User: The target is the core-binding (CB) domain of the tyrosine recombinase XerC from Mycobacterium sp.

Target sequence: MESVLDAFDQYLALERGRSDHTRRAYLGDLRSLFAFVDERTPGADLGSLTLPVLRAWLSAQAAAGTARTTLARRTSAVKTFTAWAV

Starting minibinder: HSEADLAAIAKAKRKIYKAFVKKHVEEQIEELVEKEKLSGEESAYAKNLGKILIDTFITLLMNQVRKGAKATEATLEEIVQEIVDFVKEALA

In silico complex, binder last:
């Protein structure tokens, strides 16, 4: 998964022109998602990123009291990643 | 079918599925705004979050459709409900 994140980072920088700050935030968000997925499906790949898994990840964050602005940013990071990767 | 034809079919399916989901999510978020008397800030948040989730969930659906899954009306209705349910959780 780290090689996929490296490619995504390059995509954000070279094709989307995103700032270093935005890229670091998005990569942190995706690492959170991948850690969540890996806990539930060890050896997870991109095929492990399914709608039920994403829904569960989002709910876990809401239940943990994650700030609304952080939830929206993390959702945007996932939207951008899935549009590119899937 | 050529590869270009399959891409055009997938693009058309995405538009149809997204239009259905978007219509119903927007309707239910508007109902939520009214019923819960959401502030302008809460309303804007709910609508924006819904918009992001629609795109994300449709992308994931289309990936499954490309792998051979069938998207029925029930599939789309379930996606609508999941999005609206999460918007409610995020506002709670």
């Amino acid at each position: 998964m780290e090689s996929v994140l490296d490619a995504f980072d390059q995509y954000l920088a070279l094709e989307r022109g995103r700032s270093d700050h935005t890229r670091r935030a998005y990569l942190g968000d995706l690492r959170s998602l991948f850690a969540f997925v890996d806990e539930r499906t060890p050896g997870a790949d991109l095929g492990s990123l399914t709608l039920p898994v994403l829904r569960a990840w989002l709910s876990a964050q809401a239940a943990a009291g994650t700030a609304r602005t952080t939830l929206a940013r993390r959702t945007s990071a996932v939207k951008t990643f899935t549009a590119w990767a899937v | 079918h050529s590869e270009a034809d399959l891409a055009a079919i997938a693009k058309a399916k995405r538009k149809i599925y997204k239009a259905f989901v978007k219509k119903h999510v927007e309707e239910q978020i508007e109902e939520l705004v009214e019923k819960e008397k959401l502030s302008g800030e809460e309303s804007a948040y709910a609508k924006n979050l819904g918009k992001i989730l629609i795109d994300t969930f449709i992308t994931l659906l289309m990936n499954q459709v490309r792998k051979g899954a069938k998207a029925t009306e029930a599939t789309l209705e379930e996606i609508v409900q999941e999005i609206v349910d999460f918007v409610k959780e995020a506002l709670a």

All structures and binding changes here are computed predictions, with no measurement to confirm them.

The binder's D55, on helix 2, lies against the target's K79 and forms a salt bridge with it. What does D55Y do to binding?

Expert: Nothing notable; predicted binding holds steady. The tyrosine gives up the salt bridge but rests on the target's K79 and A83, while the binder's L60 loses the target's L54. The added packing may offset the lost charge pair. The starting design remains the parent, the one each new variant is built on and compared with.

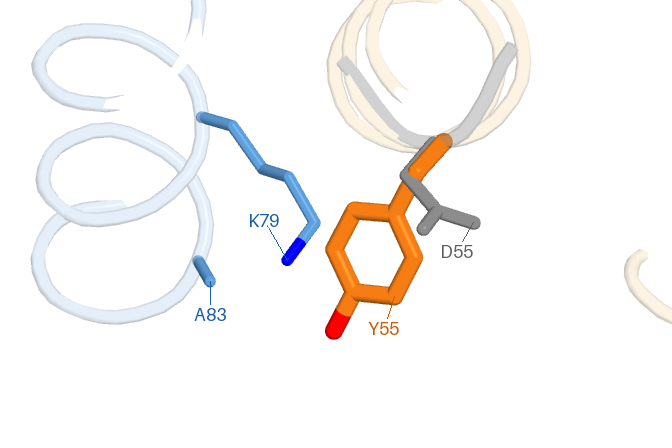
D55Y beside the target's K79 and A83, with the old side chain gray, the new one orange and target residues blue. Dashes in these pictures mark polar contacts in a single prediction; the text follows the consensus of the predictions, so the two can differ.

User: The binder's I79, on helix 3, sits against the target's L51. What verdict would you give I79M?

Expert: Unfavourable; predicted binding goes down. Methionine only grazes L51. On helix 2, T56 gains the target's V78, and L60 exchanges the target's L54 for its L49 and T82. A flexible chain probably fills this spot less well than compact, branched isoleucine.

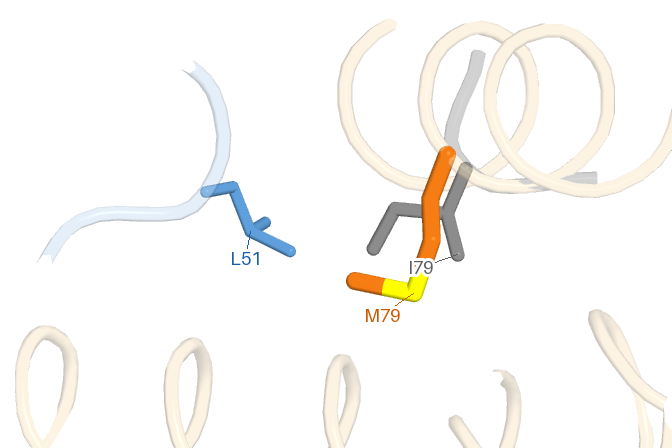
I79M with the target's L51.

User: The binder's F86, on helix 3, contacts the target's L58 and L71. Rate F86Y as a modification.

Expert: Harmful, most likely, with a large predicted loss. The tyrosine keeps L58 but loses L71. The binder's L60 and I79 also come off the target's L51, and its E82 loses a backbone hydrogen bond to the target's R55. The added hydroxyl may be hard to accommodate among leucines, shifting the binder.

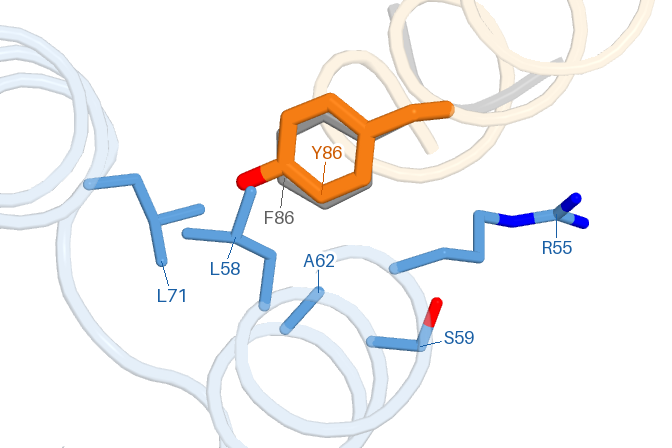
F86Y among the target's R55, L58, S59, A62 and L71.

User: Back to the binder's I79 and its contact with the target's L51. Does I79W reduce affinity?

Expert: Yes, modelled affinity decreases. Tryptophan still touches L51, but the binder's F57 and L60 both lose the target's L54, and its T59 loses the target's V86. The bulky ring may disturb the seating of helix 2. Taken with methionine, this suggests that shape matters here as well as hydrophobicity.

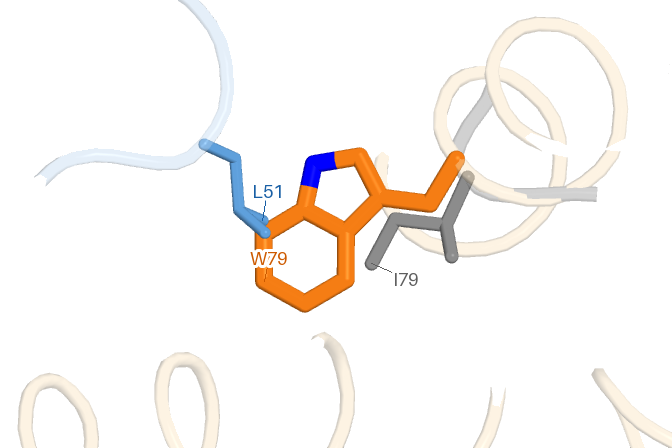
I79W with the target's L51.

User: The binder's E82, on helix 3, meets the target's R55 through packing, a salt bridge and a backbone hydrogen bond. What does E82D do to binding?

Expert: It strengthens predicted binding, and this variant becomes the parent. Aspartate keeps the packing and salt bridge with R55, though the backbone hydrogen bond goes. The contacts alone don't explain the gain; possibly the shorter side chain gives up less freedom in holding the same charge pair.

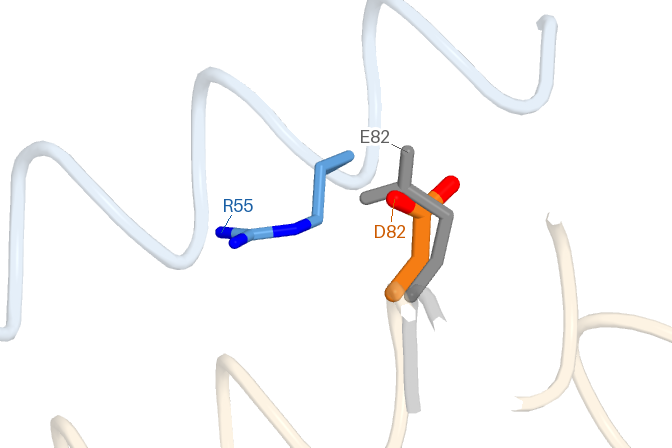
E82D next to the target's R55.

User: The binder's Y45, on helix 2, rests on the target's R68 and hydrogen-bonds to its backbone. What is your verdict on Y45W?

Expert: Unfavourable; computed binding goes down, so the parent keeps tyrosine. Tryptophan makes the same contacts with R68. The binder's D82 even gains a backbone hydrogen bond to the target's R55, and its F86 reaches the target's A62. Nothing in these contacts accounts for the drop.

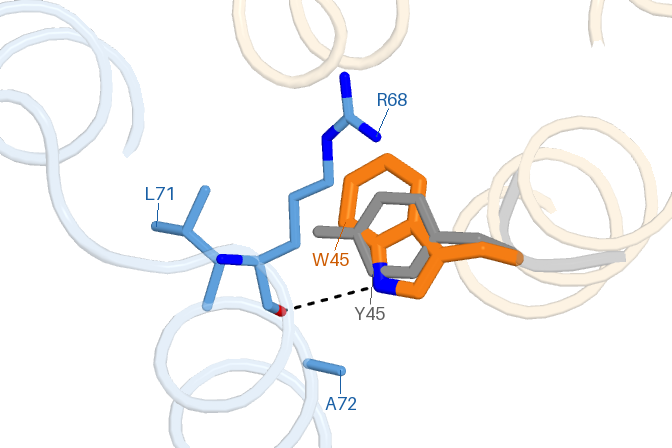
Y45W near the target's R68, L71 and A72.

User: The binder's D85, on helix 3, only brushes the target's R55. How would you rate D85Y?

Expert: Neutral, most likely, as predicted binding is about level, and the parent stays. The tyrosine finds no lasting contact with the target. Some contacts shift elsewhere, with the binder's L61 replacing its I79 against the target's L51, for example. Position 85 is probably too peripheral to matter much.

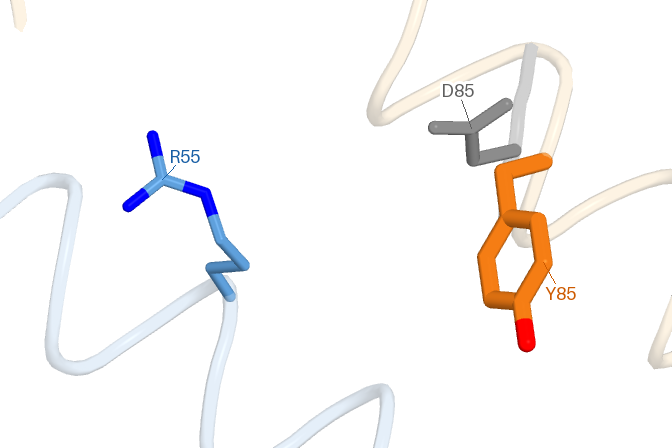
D85Y with the target's R55.

User: The binder's L49, on helix 2, leans on the target's T75. Does L49E reduce affinity?

Expert: No, predicted affinity increases greatly, and L49E joins E82D in the parent. The glutamate hydrogen-bonds to T75 and lies against both it and the target's A72. Along helix 2, L53, L60 and L61 pick up the target's L58, T82 and L51, respectively. There are losses too: the binder's Y45 and E89 drop their hydrogen bonds to the target's R68 backbone and S59, and its I79 leaves L51. The likely reason for the gain is that glutamate offers the threonine hydroxyl a partner, which leucine cannot, while its methylene groups still provide packing.

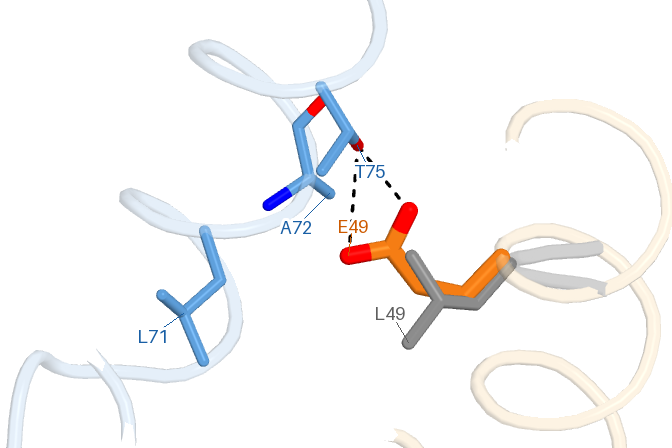
L49E beside the target's L71, A72 and T75.

User: In this parent, the binder's Y45 touches the target's R68 without the hydrogen bond. What does Y45W do to binding here?

Expert: It slightly strengthens predicted binding, making the parent E82D+L49E+Y45W. Tryptophan stays on R68, restores the bond to its backbone and reaches the target's L71. The same mutation is unfavourable without L49E, where tyrosine already makes that bond. The binder's E49 may seat the helix in a way that gives the larger ring something to add.

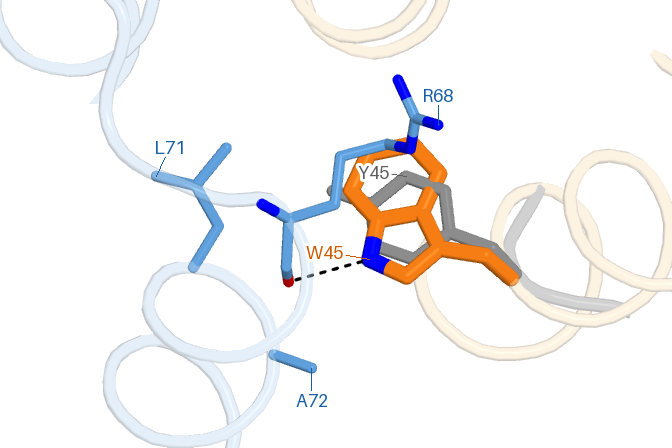
Y45W near the target's R68, L71 and A72.

User: The binder's D55 still has its packing and salt bridge with the target's K79. What verdict would you give D55E?

Expert: Neutral; modelled binding is flat, and the mutation is not kept. Glutamate touches K79 without the salt bridge, while the binder's Q64 gains a hydrogen bond to the backbone of the target's L51. As with D55Y, the charge pair appears dispensable, or at least easily offset.

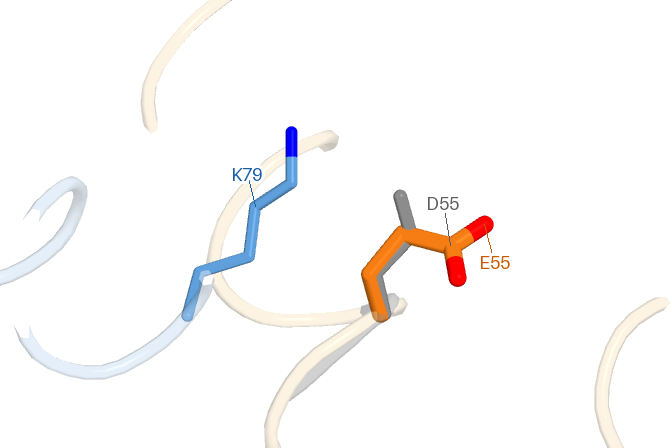
D55E next to the target's K79.

User: The binder's L61, on helix 2, contacts the target's L51. Rate L61I.

Expert: Harmful, most likely; predicted binding falls. Isoleucine keeps L51, while the binder's E89 trades the target's A62 for polar contacts with R55 and S59. These changes give no clear cause. Branching close to the backbone may suit this helical position less well.

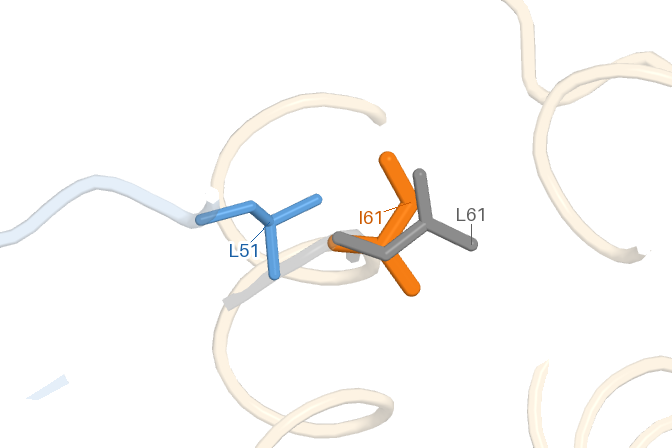
L61I with the target's L51.

User: The binder's L60, on helix 2, nestles among the target's L49, L51, L54 and T82. Does L60Y reduce affinity?

Expert: Yes, predicted affinity decreases sharply. Tyrosine touches the same residues, but the binder's L53 and F57 lose the target's L58, and its L61 loses L51. A long ring with a polar tip probably overfills this mostly hydrophobic pocket and pushes its neighbours away from the target.

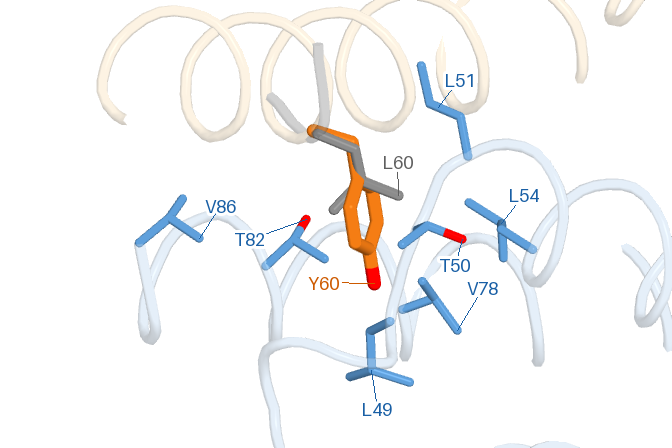
L60Y among the target's L49, L51, L54, V78, T82 and V86.

User: The binder's W45 lies against the target's R68 and L71 and bonds to the R68 backbone. What does W45V do to binding?

Expert: It greatly weakens predicted binding. Valine holds no stable contact with the target. Further along helix 2, E49, L53 and T56 lose their packing against the target's T75, L58 and K79, respectively, and gains such as a salt bridge from the binder's E42 to R68 don't compensate. Valine is presumably too short to anchor this end of the helix, and its side chain cannot donate a hydrogen bond.

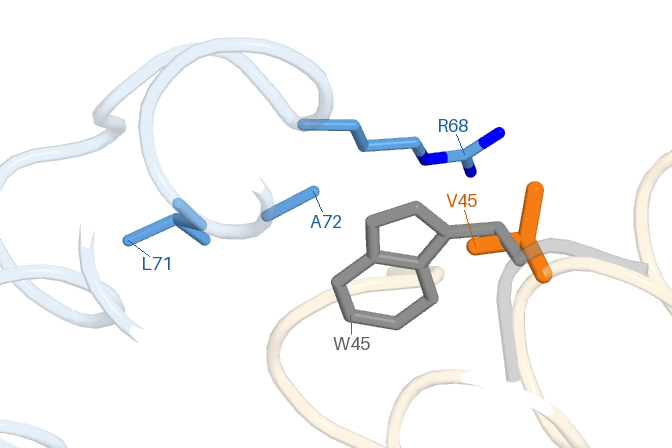
W45V near the target's R68, L71 and A72.

User: The binder's T59, on helix 2, touches the target's T82 and V86. What is your verdict on T59M?

Expert: Neutral; computed binding is flat, so threonine stays. Methionine keeps T82 and swaps V86 for the target's A83. Elsewhere, the binder's Q64 gains a hydrogen bond to the target's L51 backbone, and its A90 loses one to the target's R68. It looks like an even exchange at a tolerant position.

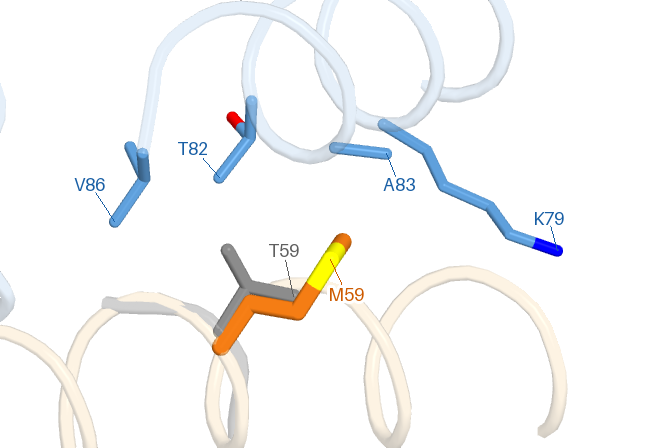
T59M beside the target's K79, T82, A83 and V86.

User: The binder's F57, on helix 2, covers the target's L51, L54 and L58. How would you rate F57W?

Expert: Harmful, most likely, with weaker binding expected. Tryptophan keeps those leucines and adds the target's R55, but the binder's L53, L60 and L61 lose L58, L54 and L51, respectively. The larger ring seems to win its own contact at the expense of the surrounding packing.

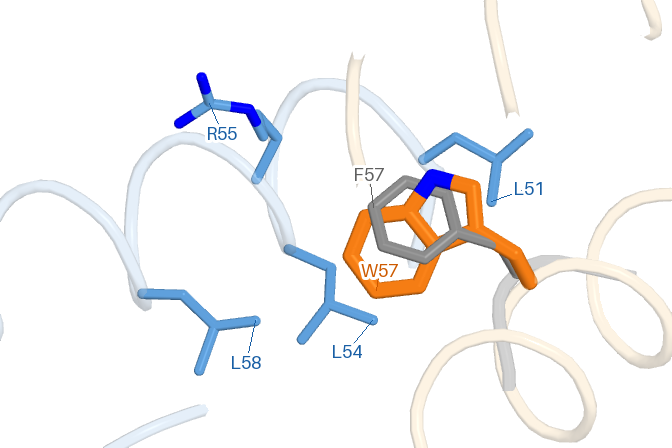
F57W with the target's L51, L54, R55 and L58.

User: Staying with the binder's F57 on those same target leucines, does F57L reduce affinity?

Expert: Yes, modelled affinity decreases by a wide margin. Leucine holds the target's L51 and L54 but no longer reaches L58, and the binder's L60 loses the target's T82. With both a larger and a smaller side chain faring worse, phenylalanine appears well sized to span this patch without crowding it.

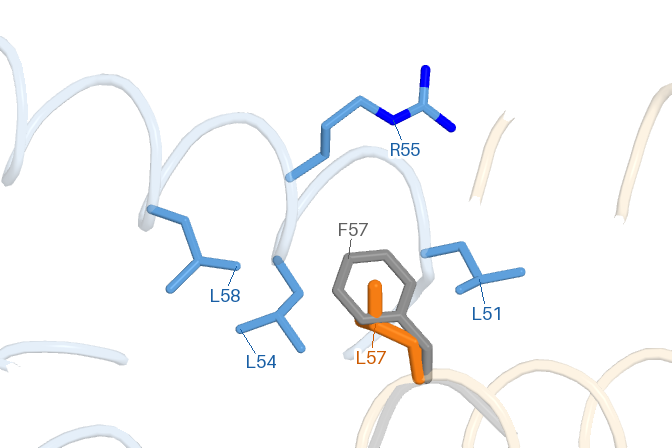
F57L with the target's L51, L54, R55 and L58.

User: The binder's F86 now sits against the target's L58, A62 and L71. What does F86V do to binding?

Expert: It weakens predicted binding. Valine touches the target's R55 and L58 but misses A62 and L71, and the binder's L53 and L61 lose L58 and L51. New salt bridges from the binder's D85 and E89 to R55 don't make up the difference. Both valine and tyrosine lose L71, which suggests that this site prefers a side chain with long reach and a nonpolar tip.

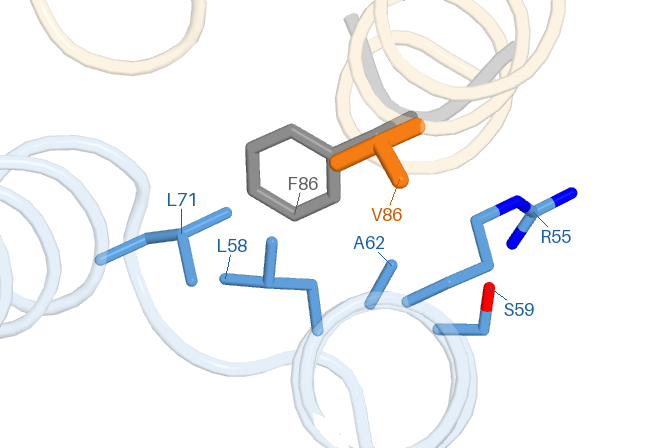
F86V among the target's R55, L58, S59, A62 and L71.

User: Which design comes out best overall?

Expert: The variant E82D+L49E+Y45W, which is predicted to bind far better than the starting design and has a confidently modelled interface.

Its sequence: HSEADLAAIAKAKRKIYKAFVKKHVEEQIEELVEKEKLSGEESAWAKNEGKILIDTFITLLMNQVRKGAKATEATLEEIVQDIVDFVKEALA

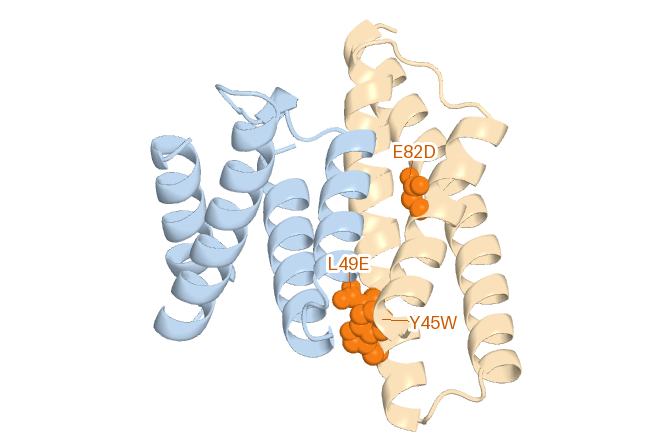
The whole final complex, with the target pale blue, the binder pale orange and the mutated side chains W45, E49 and D82 as orange spheres.

User: What does this target want from a binder?

Expert: The predictions favour a closely fitted hydrophobic centre with well-placed polar partners around it. On helix 2, that means phenylalanine at 57 across the target's L51, L54 and L58, leucine at 60 in the pocket formed by the target's L49, L51, L54 and T82, and leucine at 61 beside L51. On helix 3, it means phenylalanine at 86, reaching from the target's L58 to L71.

Around that centre, they favour glutamate at binder position 49 to hydrogen-bond with the target's T75, the largest single predicted gain, and aspartate at binder position 82 to pair with the target's R55. Binder position 45 calls for a large aromatic side chain that can bond to the backbone of the target's R68. Tryptophan has a slight edge when E49 is present, and tyrosine does better without it, so a mutation's value can depend on its parent.

Binder positions 55, 59 and 85 tolerate the substitutions tried but gain nothing from them. The predictions argue most strongly against tyrosine at 60 or 86, leucine at 57 and valine at 45. They also disfavour tryptophan at 57, valine at 86, isoleucine at 61 and, at least in the starting design, methionine or tryptophan at 79. An extra contact or salt bridge is unlikely to pay if it costs packing against the target's leucines.